User: The target is immunity protein 68, from Bacillales.

Target sequence: MMYIERWWGEYIGGTDDTYTLIDYFVNREFESDIPTEINVKNILQDFQLNNTREIKDLRQTKDIYYIIEKEFFQDIGCVINLLMDITAIILECQKNGKVHLTDLAGGIMDKNAVISLKVEKEEMAFLSGVLEDFIHNPLSYDLAEFCPEDDMREIAKACKEIITELNI

Starting minibinder: MKYLSKEIGYRDGDIVFRLNFEGVDLDGIDVEATLDVIRPDGSVEEFPVRFHFDSREEVRKLGSDVRIRMEKLLRAIEIARRRSR

The predicted pose of the binder on its target:
């Protein structure tokens, strides 16, 4: 059972963007049951987030996608969903050292793969900065086009709880 | 089973193809999907596409195996091009 289970699957961890992120993790080679370490810097690069975008520019989703191979790609619908999911998974890895992809997918995945996320100071500062902006301005984000205001405030509350647990 | 909306995209120059799997009947072996053809002016043309699978296990793999969705996307593009001739 994941440490993040109280949050994962309602809003955070329960969107189409969550399943795109899970596809991104699954689309790689896994060696046995040893956790595959994935650097958060590489995740952000692969989703076109390694440039020096201003935090406020991430209130809208522009050109956030990953290339599976050649001309094949998957879009992220709301970039804030992706960043919340990554941050929640980072917390899981801080608490338990690893996460099973089947647990992220609610037990509906065939692949028995285990990952761990490695995050460096710069990437943690970026994630924390965007999530703090979201927590204080949730209705300024494009996600608000799809969620009622009460839901947006519950998501922001969940983000605040997760950020508080990280102590970074 | 949480079989959410799944999609996969393909760029052919300025045209974007996106295959969407919505409302998949996990008790069946026939899957309804929609291919969106997105042109540079932002217009979207939709083509319904149907896939037949050998088993329910194969249908469930649509959610967990992006390479299966890639294969179905190319097939959907081929079918749509034949319908447009």
């Amino acid at each position: 059972m994941m440490y993040i289970e109280r949050w994962w699957g309602e809003y955070i961890g329960g969107t189409d963007d969550t399943y795109t992120l899970i596809d991104y993790f699954v689309n790689r080679e896994f060696e046995s049951d040893i956790p595959t370490e994935i650097n958060v810097k590489n995740i952000l690069q692969d989703f076109q987030l390694n440039n020096t975008r201003e935090i406020k520019d991430l209130r809208q989703t522009k050109d956030i996608y990953y290339i599976i191979e050649k001309e094949f790609f998957q879009d992220i619908g709301c970039v804030i969903n992706l960043l919340m999911d990554i941050t929640a998974i980072i917390l899981e890895c801080q608490k338990n050292g690893k996460v099973h992809l089947t647990d992220l997918a609610g037990g509906i995945m065939d692949k028995n793969a285990v990952i761990s996320l490695k995050v460096e100071k710069e990437e943690m500062a970026f994630l924390s900065g965007v999530l703090e902006d979201f927590i204080h301005n949730p209705l300024s984000y494009d996600l608000a086009e799809f969620c009622p205001e009460d839901d947006m405030r519950e998501i922001a509350k969940a983000c605040k709880e997760i950020i508080t647990e990280l102590n970074i | 089973m949480k079989y959410l909306s799944k999609e996969i995209g393909y760029r052919d120059g300025d045209i974007v193809f996106r295959l969407n799997f919505e409302g998949v009947d996990l008790d069946g072996i026939d899957v309804e999907a929609t291919l969106d053809v997105i042109r540079p002016d932002g217009s979207v043309e939709e083509f319904p596409v149907r896939f037949h699978f050998d088993s329910r296990e194969e249908v469930r793999k649509l959610g967990s195996d992006v390479r299966i969705r890639m294969e179905k996307l190319l097939r959907a593009i081929e079918i749509a091009r034949r319908r447009s001739r």

Model: All structures here, and all verdicts on whether a change strengthens, weakens or maintains binding, are computed rather than measured.

User: Taking the starting binder as the template, what happens with valine in place of Met1, tyrosine in place of Gly9 and glutamine in place of Met70?

Model: This is predicted to be very harmful. Tyr9, on the binder's first strand, keeps its backbone hydrogen bond with target Phe73, but binder Val16 loses Phe73 and binder Arg18 loses its salt bridge to target Asp75. The new ring may displace them. Gln70 also loses target Glu69, while position 1 stays unengaged.

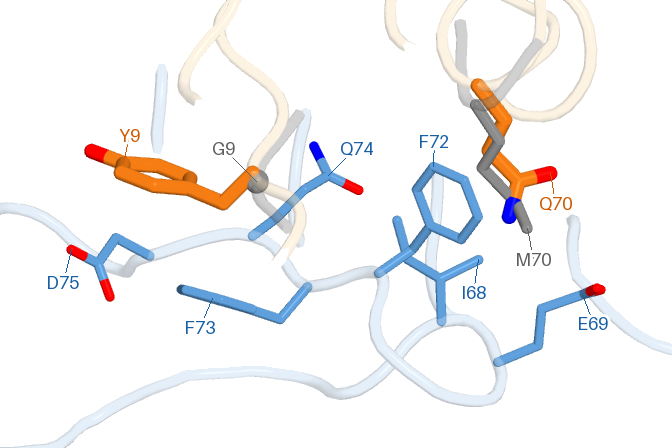
Tyrosine in place of Gly9 and glutamine in place of Met70 near target Phe72, Phe73 and Asp75, with old side chains gray, new ones orange and target residues blue. Here and below, any dashes link polar atoms that lie close in one sampled model; the text counts only contacts that most of the models share.

User: And leucine in place of Arg11, with aspartate in place of Arg67?

Model: Expect a much weaker binder, with no reliable placement. The template's Arg11 pairs its backbone with target Glu71 and rests against Phe73, while Arg67, on the second helix, grazes target Asn27. Removing two positive charges may suit this acidic target poorly.

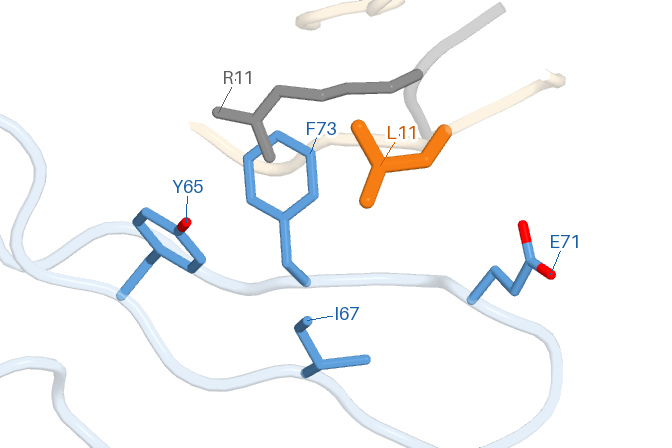
Leucine in place of Arg11 near target Glu71 and Phe73.

User: What about valine in place of Ile8 and glutamate in place of Arg67?

Model: The pair is predicted to be harmful. Ile8 nestles against target Ile68, which the shorter valine only brushes, and Glu67 makes no lasting contact. Lost hydrophobic packing or the charge reversal could be responsible.

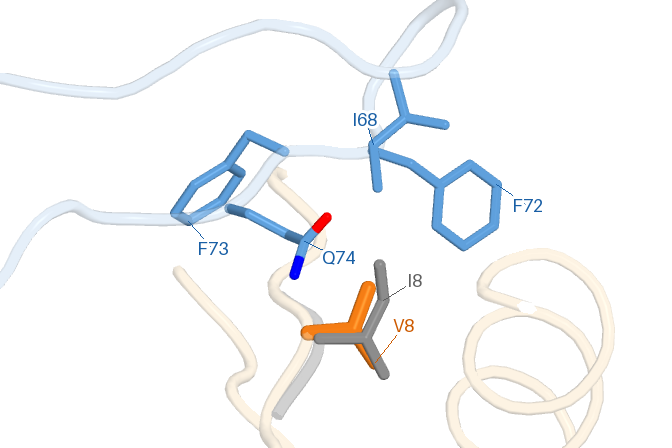
Valine in place of Ile8 near target Ile68 and Phe73.

User: Lysine in place of Tyr10, alanine in place of Val66 and histidine in place of Arg69?

Model: A much weaker binder is expected. Lys10 keeps tyrosine's contacts with target Glu71 and Phe72 and adds a salt bridge to Glu71. On the second helix, however, Ala66 loses target Asn27 and His69 loses the salt bridge to target Asp23, possibly outweighing that gain.

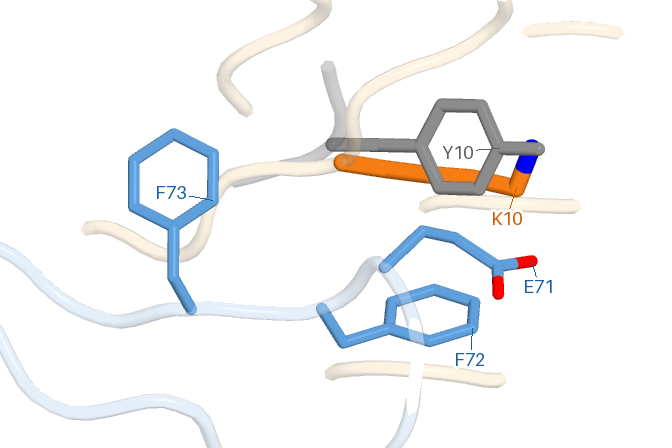
Lysine in place of Tyr10 near target Glu71 and Phe72.

User: Tyrosine in place of Ile8, arginine in place of Met70 and serine in place of Leu73?

Model: These are predicted to be very harmful, leaving the binder's position uncertain. The original residues cover target Ile68 and Phe72, a hydrophobic patch that probably suits polar replacements badly.

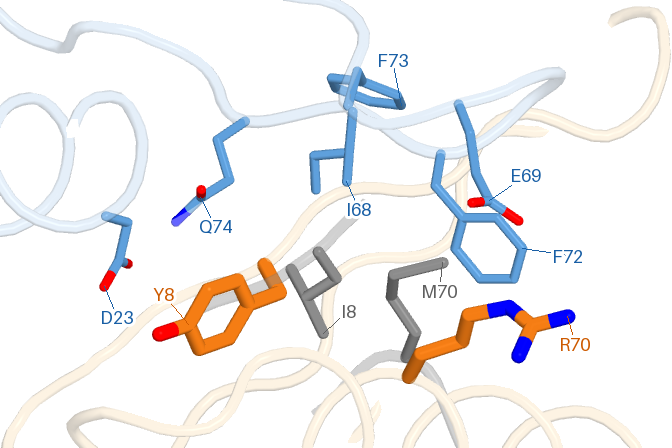
Arginine in place of Met70 and tyrosine in place of Ile8, laid onto the earlier design's pose, near target Ile68 and Phe72.

User: Leucine in place of Tyr10, threonine in place of Val16 and phenylalanine in place of Leu73?

Model: This variant is expected to be a far weaker binder, without a dependable model of the complex. In the template, Tyr10 and Leu73 meet target Phe72, and Val16, on the second strand, meets target Phe73. Reshaping all three may spoil the fit around those rings.

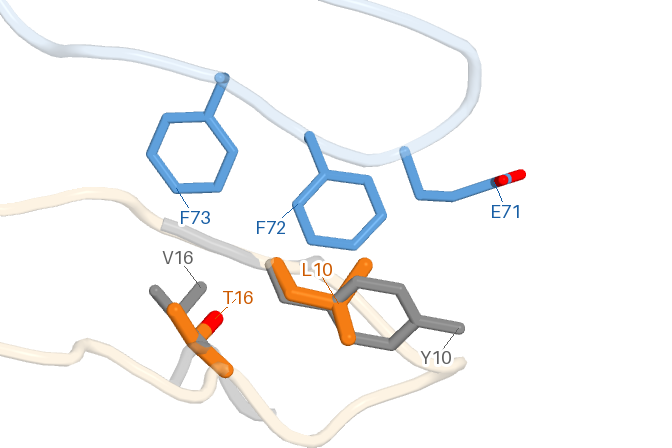
Leucine in place of Tyr10 and threonine in place of Val16 near target Phe72 and Phe73.

User: Glutamine in place of Lys2 and lysine in place of Arg67?

Model: These are predicted to be harmless, though the template stays. Loop position 2 has no stable contact either way, and Lys67 keeps the positive charge while giving up only a faint touch on target Asn27.

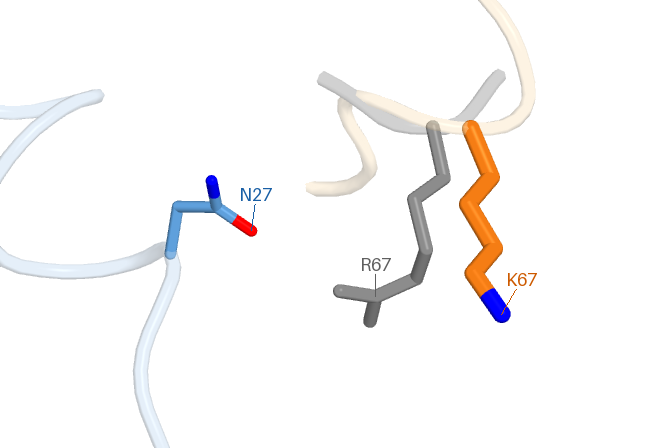
Lysine in place of Arg67 near target Asn27.

User: Phenylalanine in place of Ile8, histidine in place of Gly63 and serine in place of Arg67?

Model: The prediction is a much weaker binder that cannot be placed with confidence. Ile8's fit against target Ile68 may be disturbed, but the light contacts of Gly63 and Arg67, with target Asp23 and Asn27, could matter too.

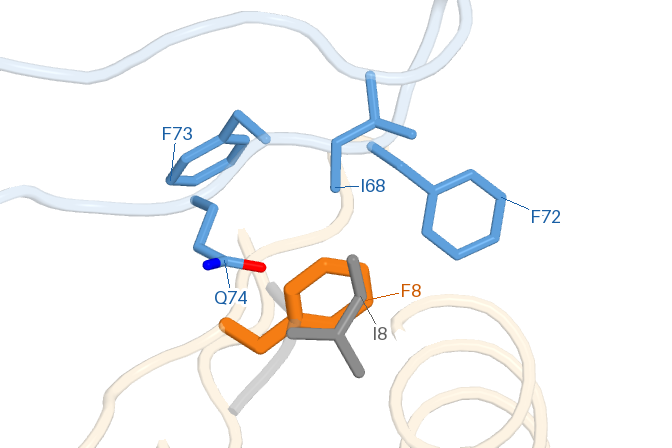
Phenylalanine in place of Ile8 near target Ile68 and Phe72.

User: Arginine in place of Lys6 and arginine in place of Ile29?

Model: This is predicted to be helpful and becomes the template. Loop position 6 trades a salt bridge with target Asp23 for packing against Tyr19, and position 29, on the third strand, stays off the interface. Extra positive charge may complement the acidic target, but the contacts don't settle the cause.

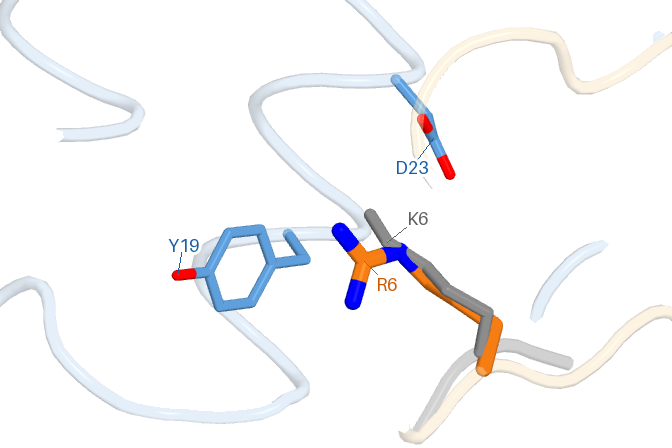
Arginine in place of Lys6 near target Tyr19 and Asp23.

User: Glutamate in place of Ile8 and serine in place of Arg11?

Model: A weaker binder is expected. Glu8 hydrogen-bonds to target Gln74, but abandons Ile68 and brings negative charge close to Asp23, a likely repulsion. Ser11 preserves the backbone bond with target Glu71.

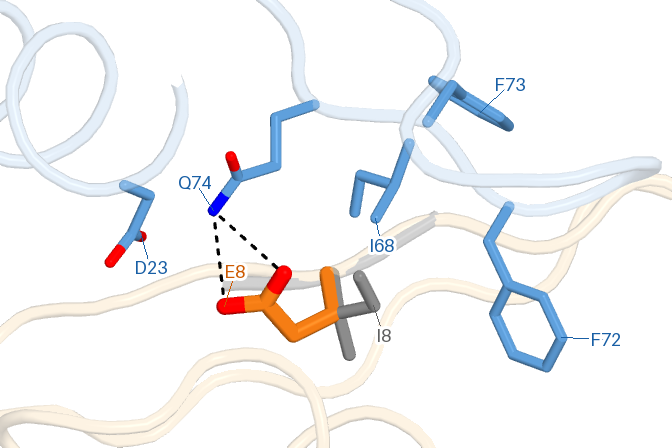
Glutamate in place of Ile8 near target Asp23, Ile68 and Gln74.

User: Aspartate in place of Glu7, phenylalanine in place of Ile8 and phenylalanine in place of Leu73?

Model: Together they are predicted to be very harmful. Asp7 remains acidic near target Asp75, Phe8 reaches target Phe72 and Gln74 as well as Ile68, and the binder's Phe73 still meets Phe72. Crowding is possible, but these contacts don't explain the drop.

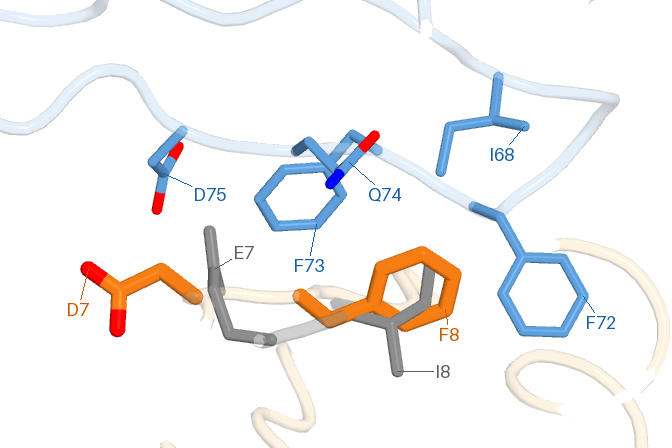
Phenylalanine in place of Ile8 and aspartate in place of Glu7 near target Ile68, Phe72 and Asp75.

User: Serine in place of Glu7, valine in place of Ser64 and glutamine in place of Lys72?

Model: This variant is expected to be a stronger binder and takes over as the template. Ser7 removes a negative charge beside target Asp75. Val64, on the first helix, settles against target Ile108, whereas serine only skimmed Val26. Either could contribute, while position 72 has no persistent contact.

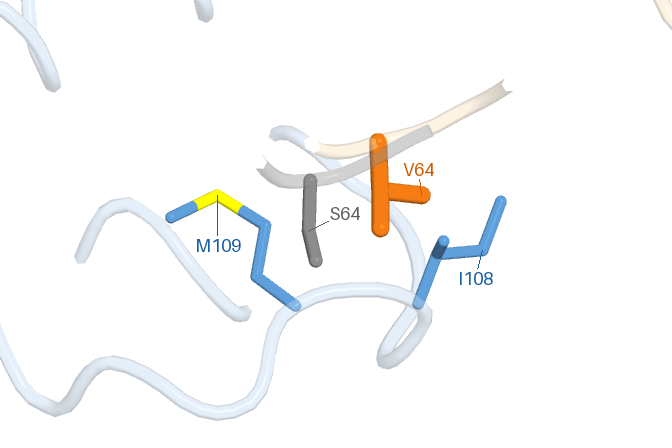
Valine in place of Ser64 near target Ile108 and Met109.

User: Isoleucine in place of Tyr10, alanine in place of Val16 and alanine in place of Met70?

Model: They are predicted to be harmful. Positions 10 and 16 keep their partners, but Ala70 reaches only target Phe72, where methionine also spanned Ile68 and Glu69. That lost reach may matter, as may the loss of a salt bridge that binder Arg6 makes with target Asp23 in this template.

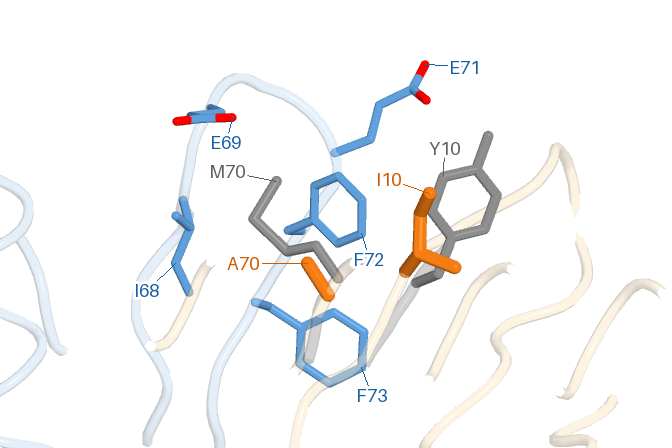
Isoleucine in place of Tyr10 and alanine in place of Met70 near target Ile68, Glu69 and Phe72.

User: Glutamate in place of Tyr10 and lysine in place of Arg18?

Model: Expect a weaker binder. Lys18 retains the salt bridge to target Asp75, and Glu10 still lies against target Glu71 and Phe72. An acid plausibly suits those neighbours less than an aromatic ring does.

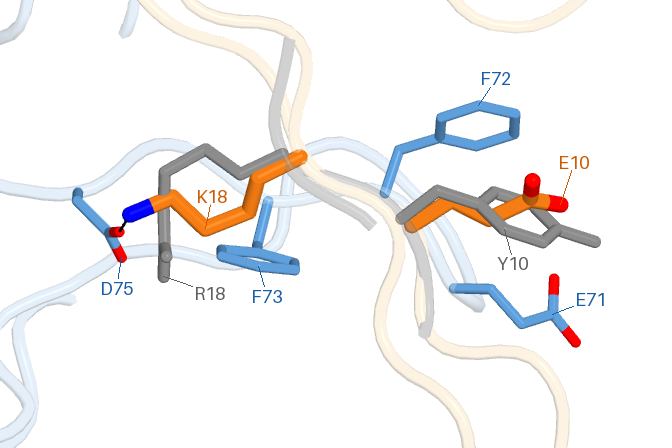
Glutamate in place of Tyr10 and lysine in place of Arg18 near target Glu71, Phe72 and Asp75.

User: Threonine in place of Gly28, isoleucine in place of Val49 and isoleucine in place of Gly63?

Model: The set is predicted to be helpful, making this the template. These positions, in a loop, the fourth strand and the first helix, make no lasting target contact before or after. Binder Ile8 regains contact with target Ile68, so the benefit may be indirect, perhaps through a steadier fold.

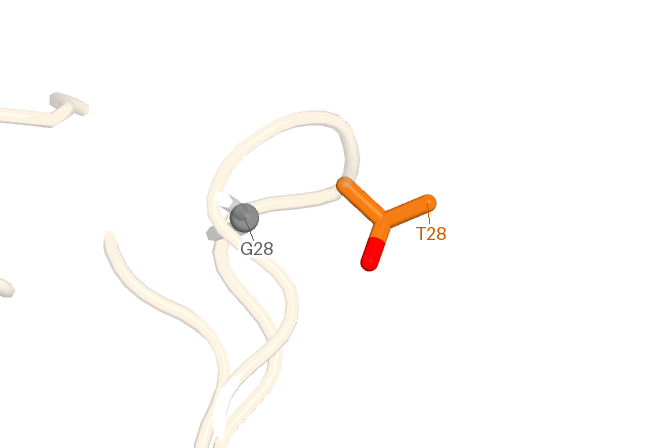
Threonine in place of Gly28, with the old binder laid onto the new pose and no target residue close enough to draw.

User: Arginine in place of Lys2, methionine in place of Arg69 and phenylalanine in place of Leu74?

Model: This is expected to be a weaker binder. Position 2 loses a slight touch on target Tyr19, and Phe74 keeps leucine's contact with target Phe72. Uncharged Met69 cannot bridge to target Asp23, and binder residues 66, 67 and 70 also lose contacts, suggesting a loosened helix.

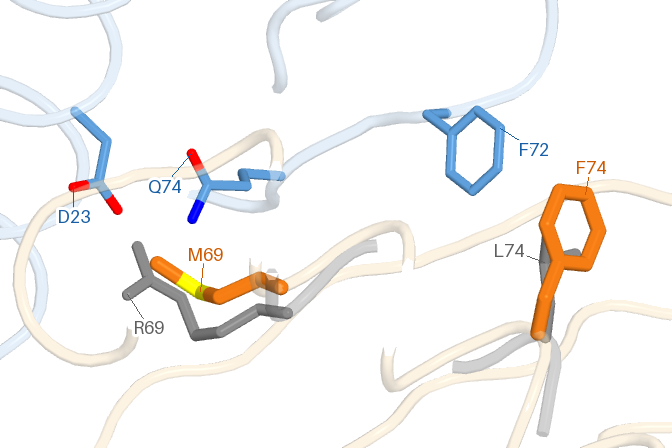
Methionine in place of Arg69 and phenylalanine in place of Leu74 near target Asp23 and Phe72.

User: Threonine in place of Tyr3 and phenylalanine in place of Ile8?

Model: The prediction is that they are harmful. Thr3, in a loop, gives up a marginal contact with target Tyr19. Phe8 lies against target Gln74 instead of Ile68, probably a poorer hydrophobic match.

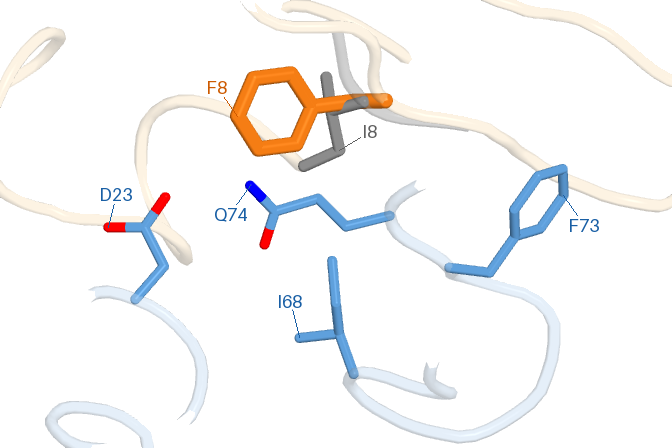
Phenylalanine in place of Ile8 near target Ile68 and Gln74.

User: Phenylalanine in place of Tyr3 and tyrosine in place of Arg67?

Model: These are predicted to be harmless, and the template is kept. Phe3 still brushes target Tyr19. Tyr67 loses the salt bridge Arg67 now makes with target Glu69, but keeps a hydrogen bond to Asn27 and adds packing there, which may compensate.

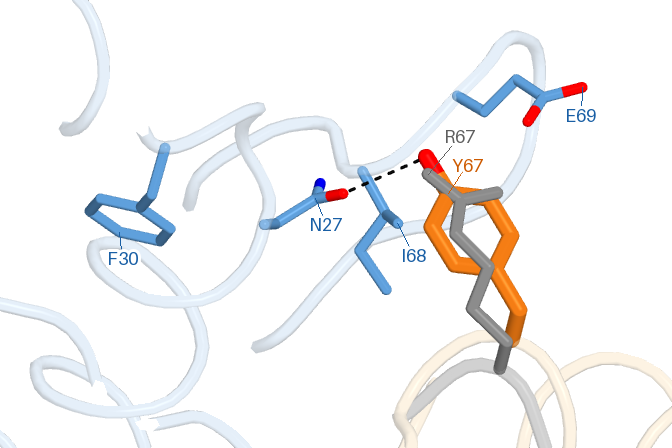
Tyrosine in place of Arg67 near target Asn27 and Glu69.

User: Which design is best overall?

Model: The current template, carrying Arg6, Ser7, Thr28, Arg29, Ile49, Ile63, Val64 and Gln72. It is expected to be a much stronger binder than the start, with a confidently modelled interface.

Final sequence: MKYLSRSIGYRDGDIVFRLNFEGVDLDTRDVEATLDVIRPDGSVEEFPIRFHFDSREEVRKLIVDVRIRMEQLLRAIEIARRRSR

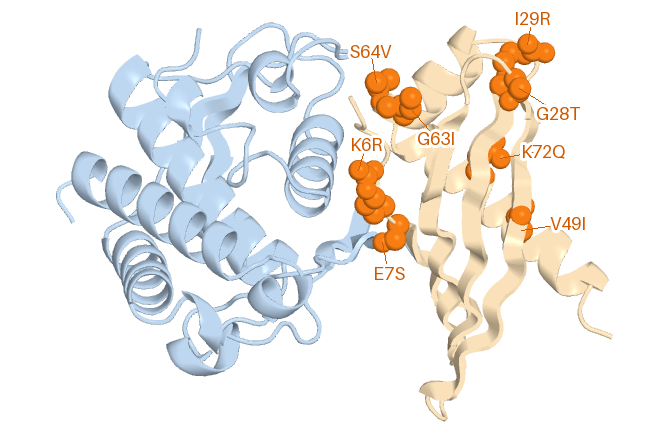
The final complex, with the target pale blue, the binder pale orange and side chains that differ from the start as orange spheres.

User: What does this target want from a binder?

Model: The predictions favor a strand whose Gly9 and Arg11 pair through their backbones with target Phe73 and Glu71. Around it they favor well-fitted hydrophobic side chains: Ile8, Val66 and Met70 on target Ile68, Tyr10, Met70, Leu73 and Leu74 on target Phe72, and Val16 on target Phe73. Binder Arg18 and Arg69 supply positive charge to target Asp75 and Asp23, while position 67 tolerates lysine or tyrosine.

They disfavor acids at binder positions 7, 8, 10 and 67, bulk at 9, aromatic rings at 8 and 73, a short or polar residue at 70, and loss of the charge at 69. Every variant combines replacements, so these single-position preferences remain inferences.